The binder in this run covers a surface of the glycine cleavage system H protein made mostly of β-strands and loops, with a helix contributing as well. Acidic side chains and a lysine sit there among valines.

Target sequence: MEKDLKFTTSHEWVRDNGDGTVTVGISDHAQGLLGDVVFVDLPEVDDEVTTGEGFSLVESVKAASDIYSPVTGVIVEINEELEDSPELVNEEPYESGWIARIKLSDSSELESLIPSDTYLESLDEE

Starting nanobody sequence: QVQLQESGGGLVQAGGSLRLSCAASGSIRGISRADWDRQAPGKQRELVATITSSGSTNYADSVKGRFTISRDNAKNTVYLQMNSLKPEDTAVYYCNAIIILRSGRKRYYWGQGTQVTVSS

Computed backbone of the complex, before any changes:
């Protein structure tokens, strides 16, 4: 599942949907650091985002953390299920716990993201 | 129910022109922003042109100076004027748009595509 994903150094994952859009969420590692998620401040459809820009926020019982966009583009869909069920971020971070879908402005940005194997190895070094 | 319908594709000789249309239908307030993508056989889908709600445009390098995206808000229609066509422009062209529904909500739609074939 996660083998095909790309990652950021701030622990966001990216799935290339193959149609010019990507799906974005936070990694299993990130949700583990946060603890029980109680609220996700979702972006809005039609919002413009830039690589590295905070575009959403996840709040847990312990902390709040910005979610940074891994790509430049426009938000085309958001996971509205998280309004009622924010714990999906903990329970299924790579599936039902996705945050937003973004239409890419520049698909070459995907080449700059961290491959899954490299990302997982980086976690062992911490 | 909201639909995007592309039209205007077809067969044209190299050096020729075509105008693609993308009409949004249904109970809508309008189009917020729109894109044209294309996909040639055996190749990945490529972003060709974008137009924002304010009318700002952006183009792929491969089509700059030859293609022009425009919109007619009264008709809820987006156009792609394709001039100086090359065989390399042969592809299925897809219209994508964020539509503002009557409720004010914004949702993303895409069409079924229209074939453009440029013969040498």
């Amino acid at each position: 599942m996660e083998k095909d994903l790309k990652f950021t150094t701030s622990h966001e994952w990216v799935r290339d949907n193959g149609d010019g859009t990507v799906t974005v969420g936070i990694s299993d590692h990130a949700q583990g650091l946060l603890g029980d998620v109680v609220f996700v401040d979702l972006p809005e459809v039609d919002d413009e985002v830039t690589t590295g820009e905070g575009f959403s926020l996840v709040e847990s019982v312990k902390a709040a953390s910005d979610i940074y966009s891994p790509v430049t583009g426009v938000i085309v869909e958001i996971n509205e299920e998280l309004e009622d069920s924010p714990e999906l971020v903990n329970e299924e971070p790579y599936e039902s716990g996705w945050i937003a879908r973004i239409k890419l402005s520049d698909s070459s940005e995907l080449e700059s993201l961290i491959p899954s194997d490299t990302y997982l190895e980086s976690l062992d070094e911490e | 129910q909201v639909q995007l319908q592309e039209s205007g594709g077809g067969l044209v000789q190299a050096g020729g022109s075509l105008r693609l249309s993308c009409a949004a239908s249904g109970s809508i307030r309008g189009i917020s922003r729109a894109d044209w993508d294309r996909q040639a056989p055996g190749k990945q889908r490529e972003l060709v042109a974008t137009i924002t709600s304010s009318g700002s445009t952006n183009y792929a390098d491969s089509v700059k100076g030859r293609f022009t995206i425009s919109r007619d808000n009264a008709k809820n229609t987006v156009y792609l004027q394709m001039n100086s066509l090359k065989p390399e422009d042969t592809a299925v062209y897809y219209c994508n748009a964020i539509i503002i529904l009557r409720s004010g909500r914004k949702r993303y739609y895409w069409g079924q595509g229209t074939q453009v074939t440029v013969s040498s």

Residues are numbered sequentially along each chain, without an antibody numbering scheme. Every structure and every effect on binding here is computed, not measured. Each candidate is compared with its parent, the best design up to that point.

## Candidate 1

Problem: Does R29→S, in CDR1, make a better predicted binder?

Solution: Yes, it does. Neither arginine nor serine holds a steady contact with the target, so the contacts do not explain the gain. This candidate becomes the parent.

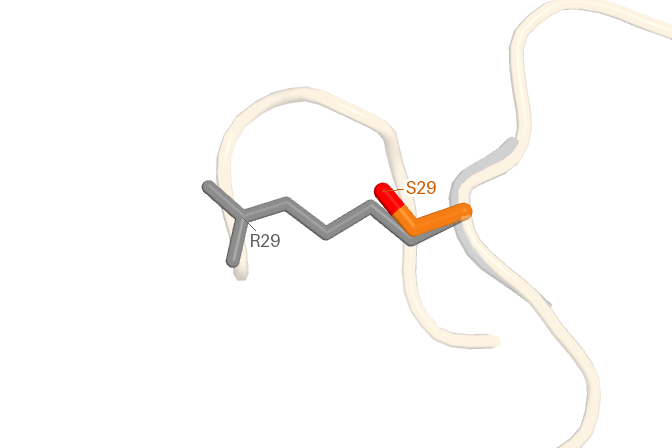
R29→S, with the old side chain gray and the new one orange; target residues are blue in close-ups, but none is near enough to appear here. Here and below, any dashes link polar atoms that lie close in one sampled model; the discussion ignores those that don't recur across predictions.

## Candidate 2

Problem: Does Y108→W, in CDR3, weaken predicted binding?

Solution: No, the two are about equivalent. Tyrosine rests against target V76. Tryptophan also reaches target T21 and K103, and binder W110 now meets that lysine, but the broader contact brings no clear benefit. The parent keeps Y108.

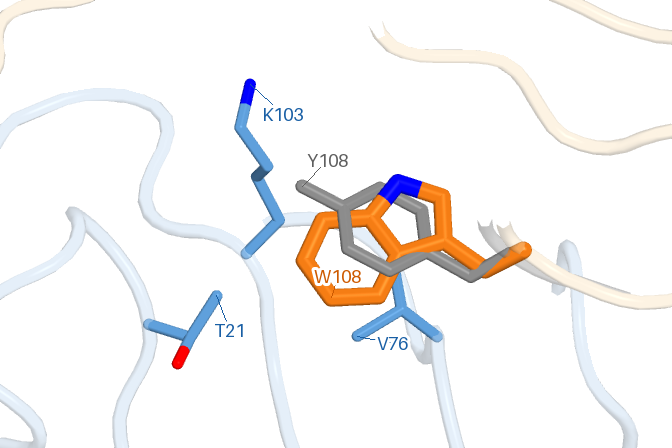
Y108→W beside target T21, V76 and K103.

## Candidate 3

Problem: Does S103→G, in the binder's CDR3, raise predicted binding?

Solution: It does, and the change is kept. Neither residue touches the target steadily. Glycine allows backbone angles that serine disfavors, which may suit the loop, but that is conjecture.

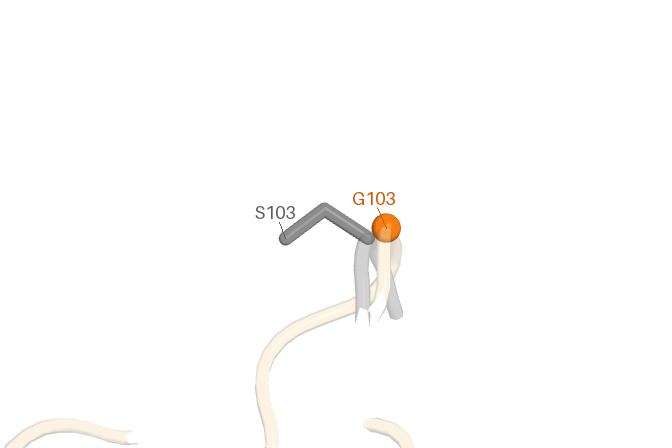
Binder S103→G, with no target residue close enough to draw.

## Candidate 4

Problem: True or false: S32→R, in CDR1, strengthens binding?

Solution: False; predicted binding gets much weaker. Serine hydrogen-bonds to target D46, whereas arginine lies against it and forms a salt bridge. Binder R33 and K106 already pair with that aspartate, so another bulky cation may crowd the site. S32 stays.

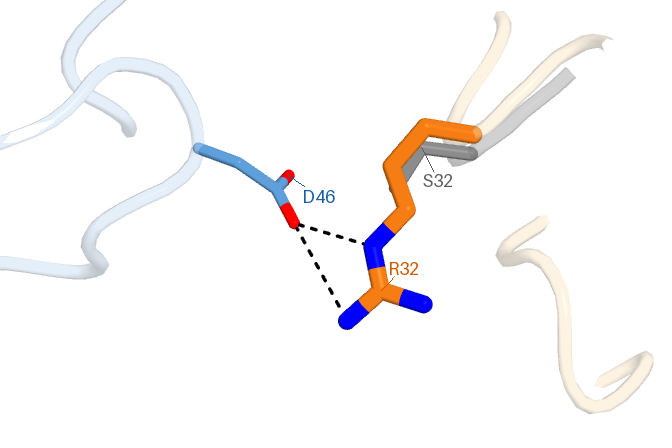
S32→R next to target D46.

## Candidate 5

Problem: Which way does binding move with I98→D, in CDR3?

Solution: Sharply downward, by prediction. Isoleucine nestles against target V45, D46 and V76, while the aspartate variant cannot be placed reliably. A carboxylate would probably be unwelcome between valines and beside another acid. I98 stays.

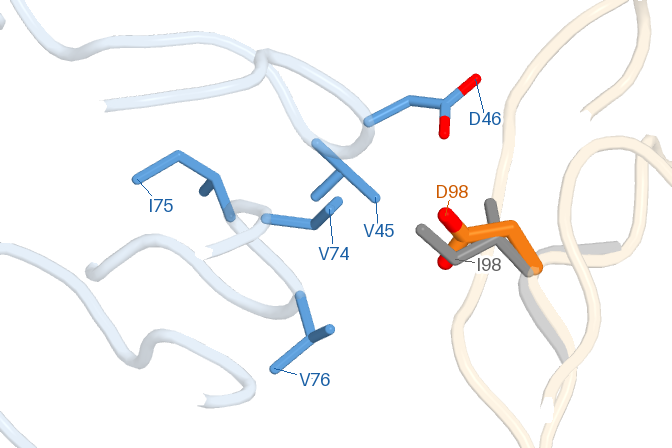
I98→D laid onto the parent's pose, near target V45, D46 and V76.

## Candidate 6

Problem: Where does Y108→G stand relative to the parent?

Solution: Far behind in predicted binding. Glycine trades the ring's contact with target V76 for a hydrogen bond between their backbones. Binder R45 also bonds to the backbone of target D19, and binder W110 meets target T21. Apparently none of this replaces the ring, which the parent retains.

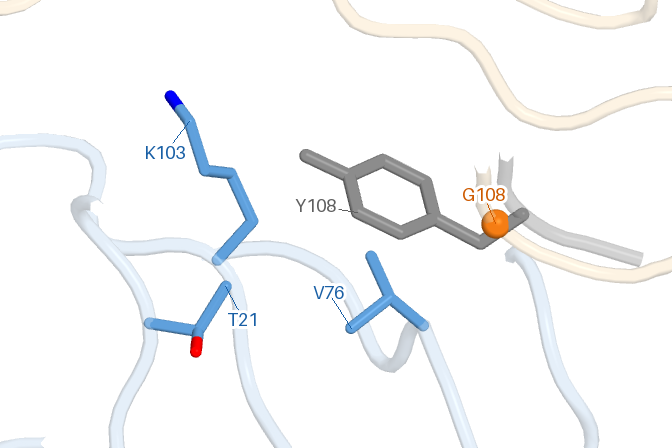
Y108→G near target T21, V76 and K103.

## Candidate 7

Problem: Is the I98→W version a better binder?

Solution: No, it is predicted to be far poorer, and is dropped. No dependable pose emerges to replace isoleucine's fit against target V45, D46 and V76. Tryptophan is hydrophobic too, so size and shape likely matter as well.

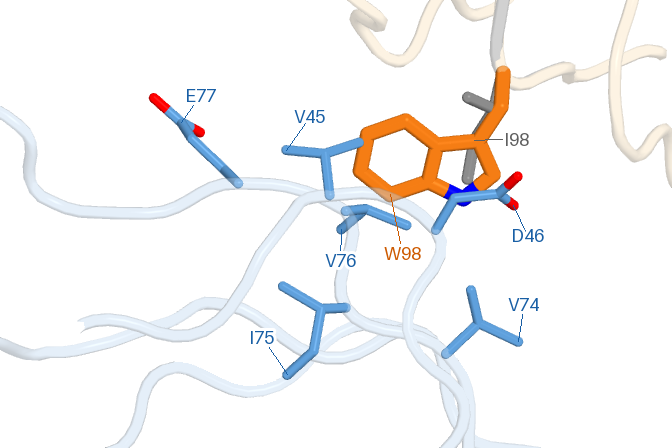
I98→W laid onto the parent's pose, near target V45, D46 and V76.

## Candidate 8

Problem: Do I98→N and R105→K, both in CDR3, weaken binding?

Solution: Yes, greatly, in the prediction. The parent has I98 against the target's valines and R105 in a salt bridge with target E80; the variant's placement is too uncertain to read contacts from. Earlier results make I98 the suspect, but neither change is isolated. Both are dropped.

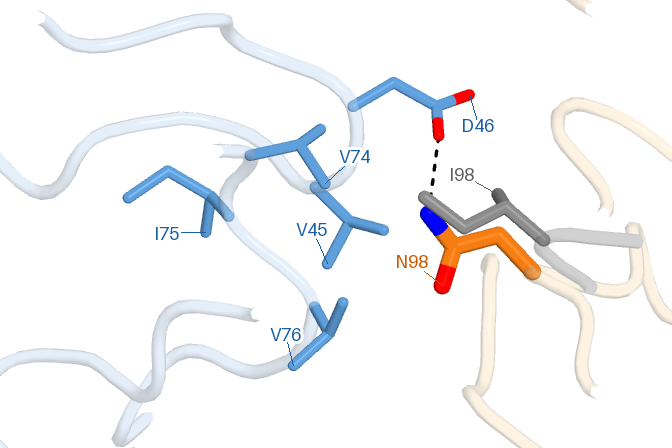
I98→N near target V45, D46 and V76.

## Candidate 9

Problem: Do S32→A and R33→K, both in CDR1, raise binding?

Solution: They don't; predicted binding falls steeply. Alanine only grazes target D46, losing serine's hydrogen bond. Lysine preserves arginine's salt bridges to target D46 and E48 and its contact with V74, while binder R107 gains a bridge to target E80. The lost hydroxyl, the lost guanidinium group or both could be responsible. The parent stands.

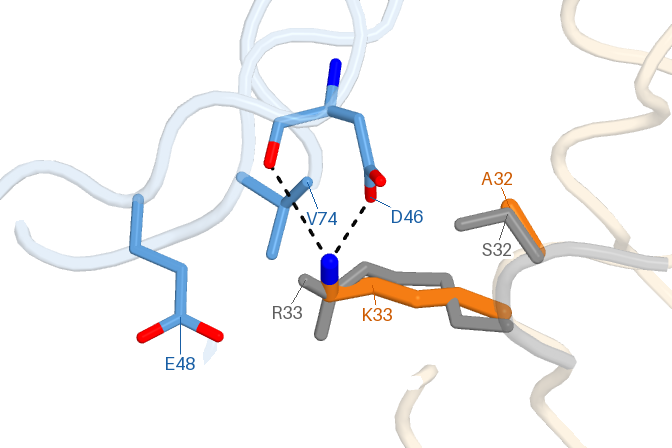
S32→A and R33→K beside target D46, E48 and V74.

## Candidate 10

Problem: True or false: D35→Y in CDR1, together with Y108→F, strengthens binding?

Solution: True, predicted binding improves. Binder position 35 exchanges a salt bridge with target K103 for a ring lying against it, plausibly along the lysine's hydrocarbon stem. Phenylalanine keeps the contact with target V76 without a hydroxyl. The credit cannot be divided, and both changes enter the new parent.

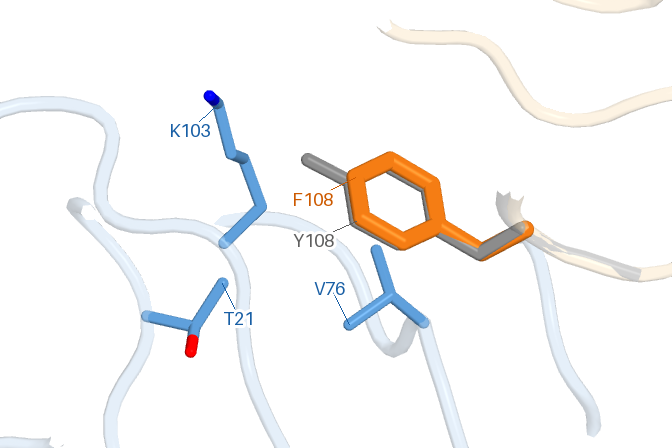
Y108→F beside target T21, V76 and K103.

## Candidate 11

Problem: Which way does binding move with N96→Q, in CDR3?

Solution: Hardly at all, as modelled. Both amides hydrogen-bond to target K103. The longer glutamine also bonds to the backbone of target D19, and binder F108 picks up target T21, without evident benefit. N96 stays.

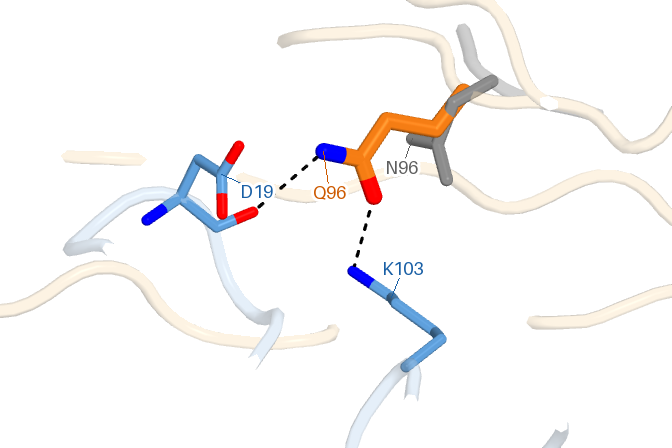
N96→Q with target D19 and K103.

## Candidate 12

Problem: Where does the pair R33→Y and Y35→D stand against the parent?

Solution: Far behind in computed binding, so it is dropped. Y33 touches target V74 and K103 but loses arginine's bonds to D46 and E48. D35 regains its salt bridge to target K103 and binder L47 meets target S105, while binder N96 and W110 let go of target K103 and D19, respectively. Losing the cation at an acidic patch probably hurts, though the reversal at 35 may contribute.

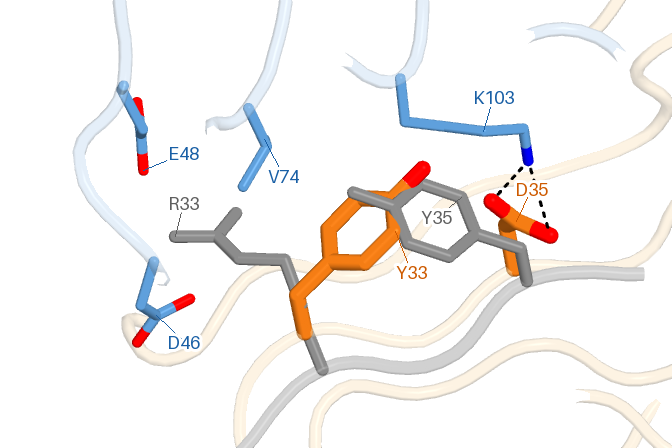
R33→Y and Y35→D among target D46, E48, V74 and K103.

## Candidate 13

Problem: Do N96→Y and F108→W together make a better binder?

Solution: No, a poorer one by prediction. Y96 gives up the hydrogen bond to target K103 and only brushes D19. W108 spreads from target V76 onto T21 and K103, and binder W110 loses target D19. Tryptophan was tolerated earlier, which casts suspicion on Y96, but that was in a different parent. Neither change is kept.

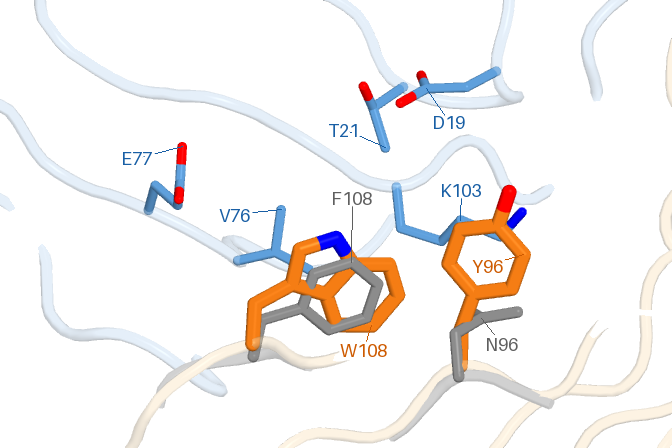
N96→Y and F108→W near target D19, T21, V76 and K103.

## Candidate 14

Problem: Does F108→V weaken binding?

Solution: Yes, the predicted loss is large. Valine still touches target V76, but binder W110 loses target D19. A small hydrophobic group seems unable to fill the space a ring does. F108 stays.

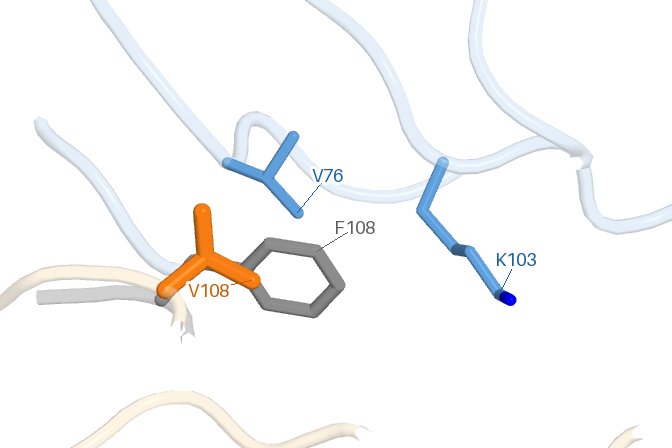
F108→V near target V76 and K103.

## Candidate 15

Problem: Does F108→Q raise binding?

Solution: It doesn't; computed binding drops sharply. Glutamine also reaches target V76, but binder N96 loses its hydrogen bond to target K103. A flexible polar chain is presumably a poor substitute for a flat, nonpolar face. The parent is unchanged.

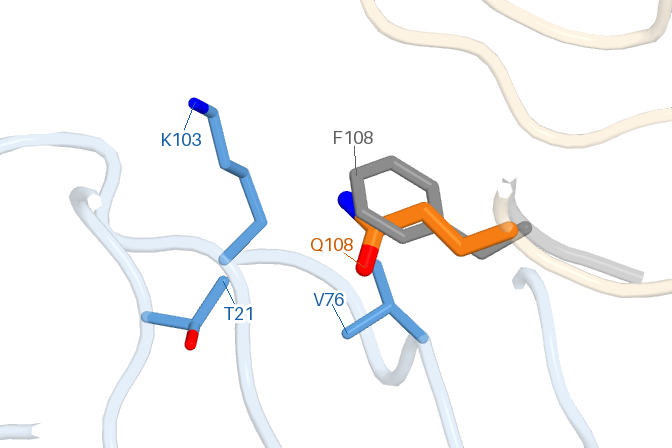
F108→Q near target T21, V76 and K103.

## Candidate 16

Problem: True or false: R33→T strengthens binding?

Solution: False; predicted binding gets weaker. Threonine hydrogen-bonds to target D46, but loses arginine's salt bridges to D46 and E48 and its contact with V74. This single change suggests that the long, charged side chain matters. R33 stays.

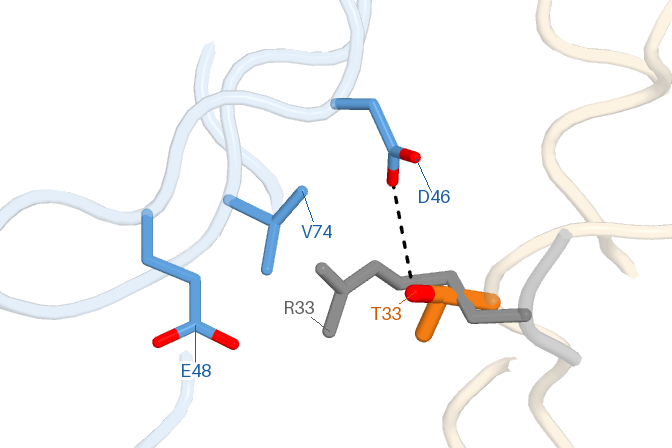
R33→T near target D46, E48 and V74.

## What the target wants

The best design is candidate 10, carrying R29→S, D35→Y, S103→G and Y108→F. Its predicted binding is far better than the starting design's, and its interface is modelled with confidence.

Final sequence: QVQLQESGGGLVQAGGSLRLSCAASGSISGISRAYWDRQAPGKQRELVATITSSGSTNYADSVKGRFTISRDNAKNTVYLQMNSLKPEDTAVYYCNAIIILRGGRKRFYWGQGTQVTVSS

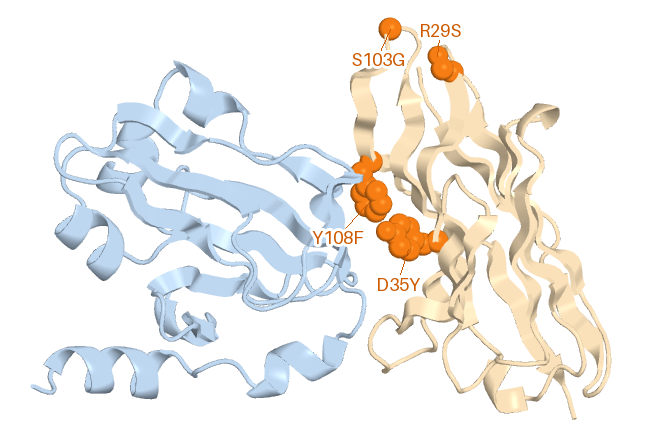
The final complex, with the target pale blue, the binder pale orange and the side chains that differ from the start as orange spheres.

At the target's acidic D46 and E48, the predictions favor arginine at binder position 33, with a small hydrogen-bonding serine at 32. Against target V45 and V76, they favor isoleucine at 98 and an aromatic ring at 108. Around target K103, the best design places tyrosine at 35, favored only as tested alongside F108, and an amide at 96, where asparagine and glutamine do about equally well.

Binder D37, R105 and K106 add salt bridges to target K103, E80 and D46, respectively, and framework R45 and W110 lie against target D19, though none of these binder positions was changed alone. Binder S29 and G103 are favored without steady contact.

The predictions argue against arginine at 32, losing the charge at 33, polar or oversized residues at 98, and nonaromatic residues at 108. They also warn against assuming that an added salt bridge or hydrogen bond makes up for a side chain that fits.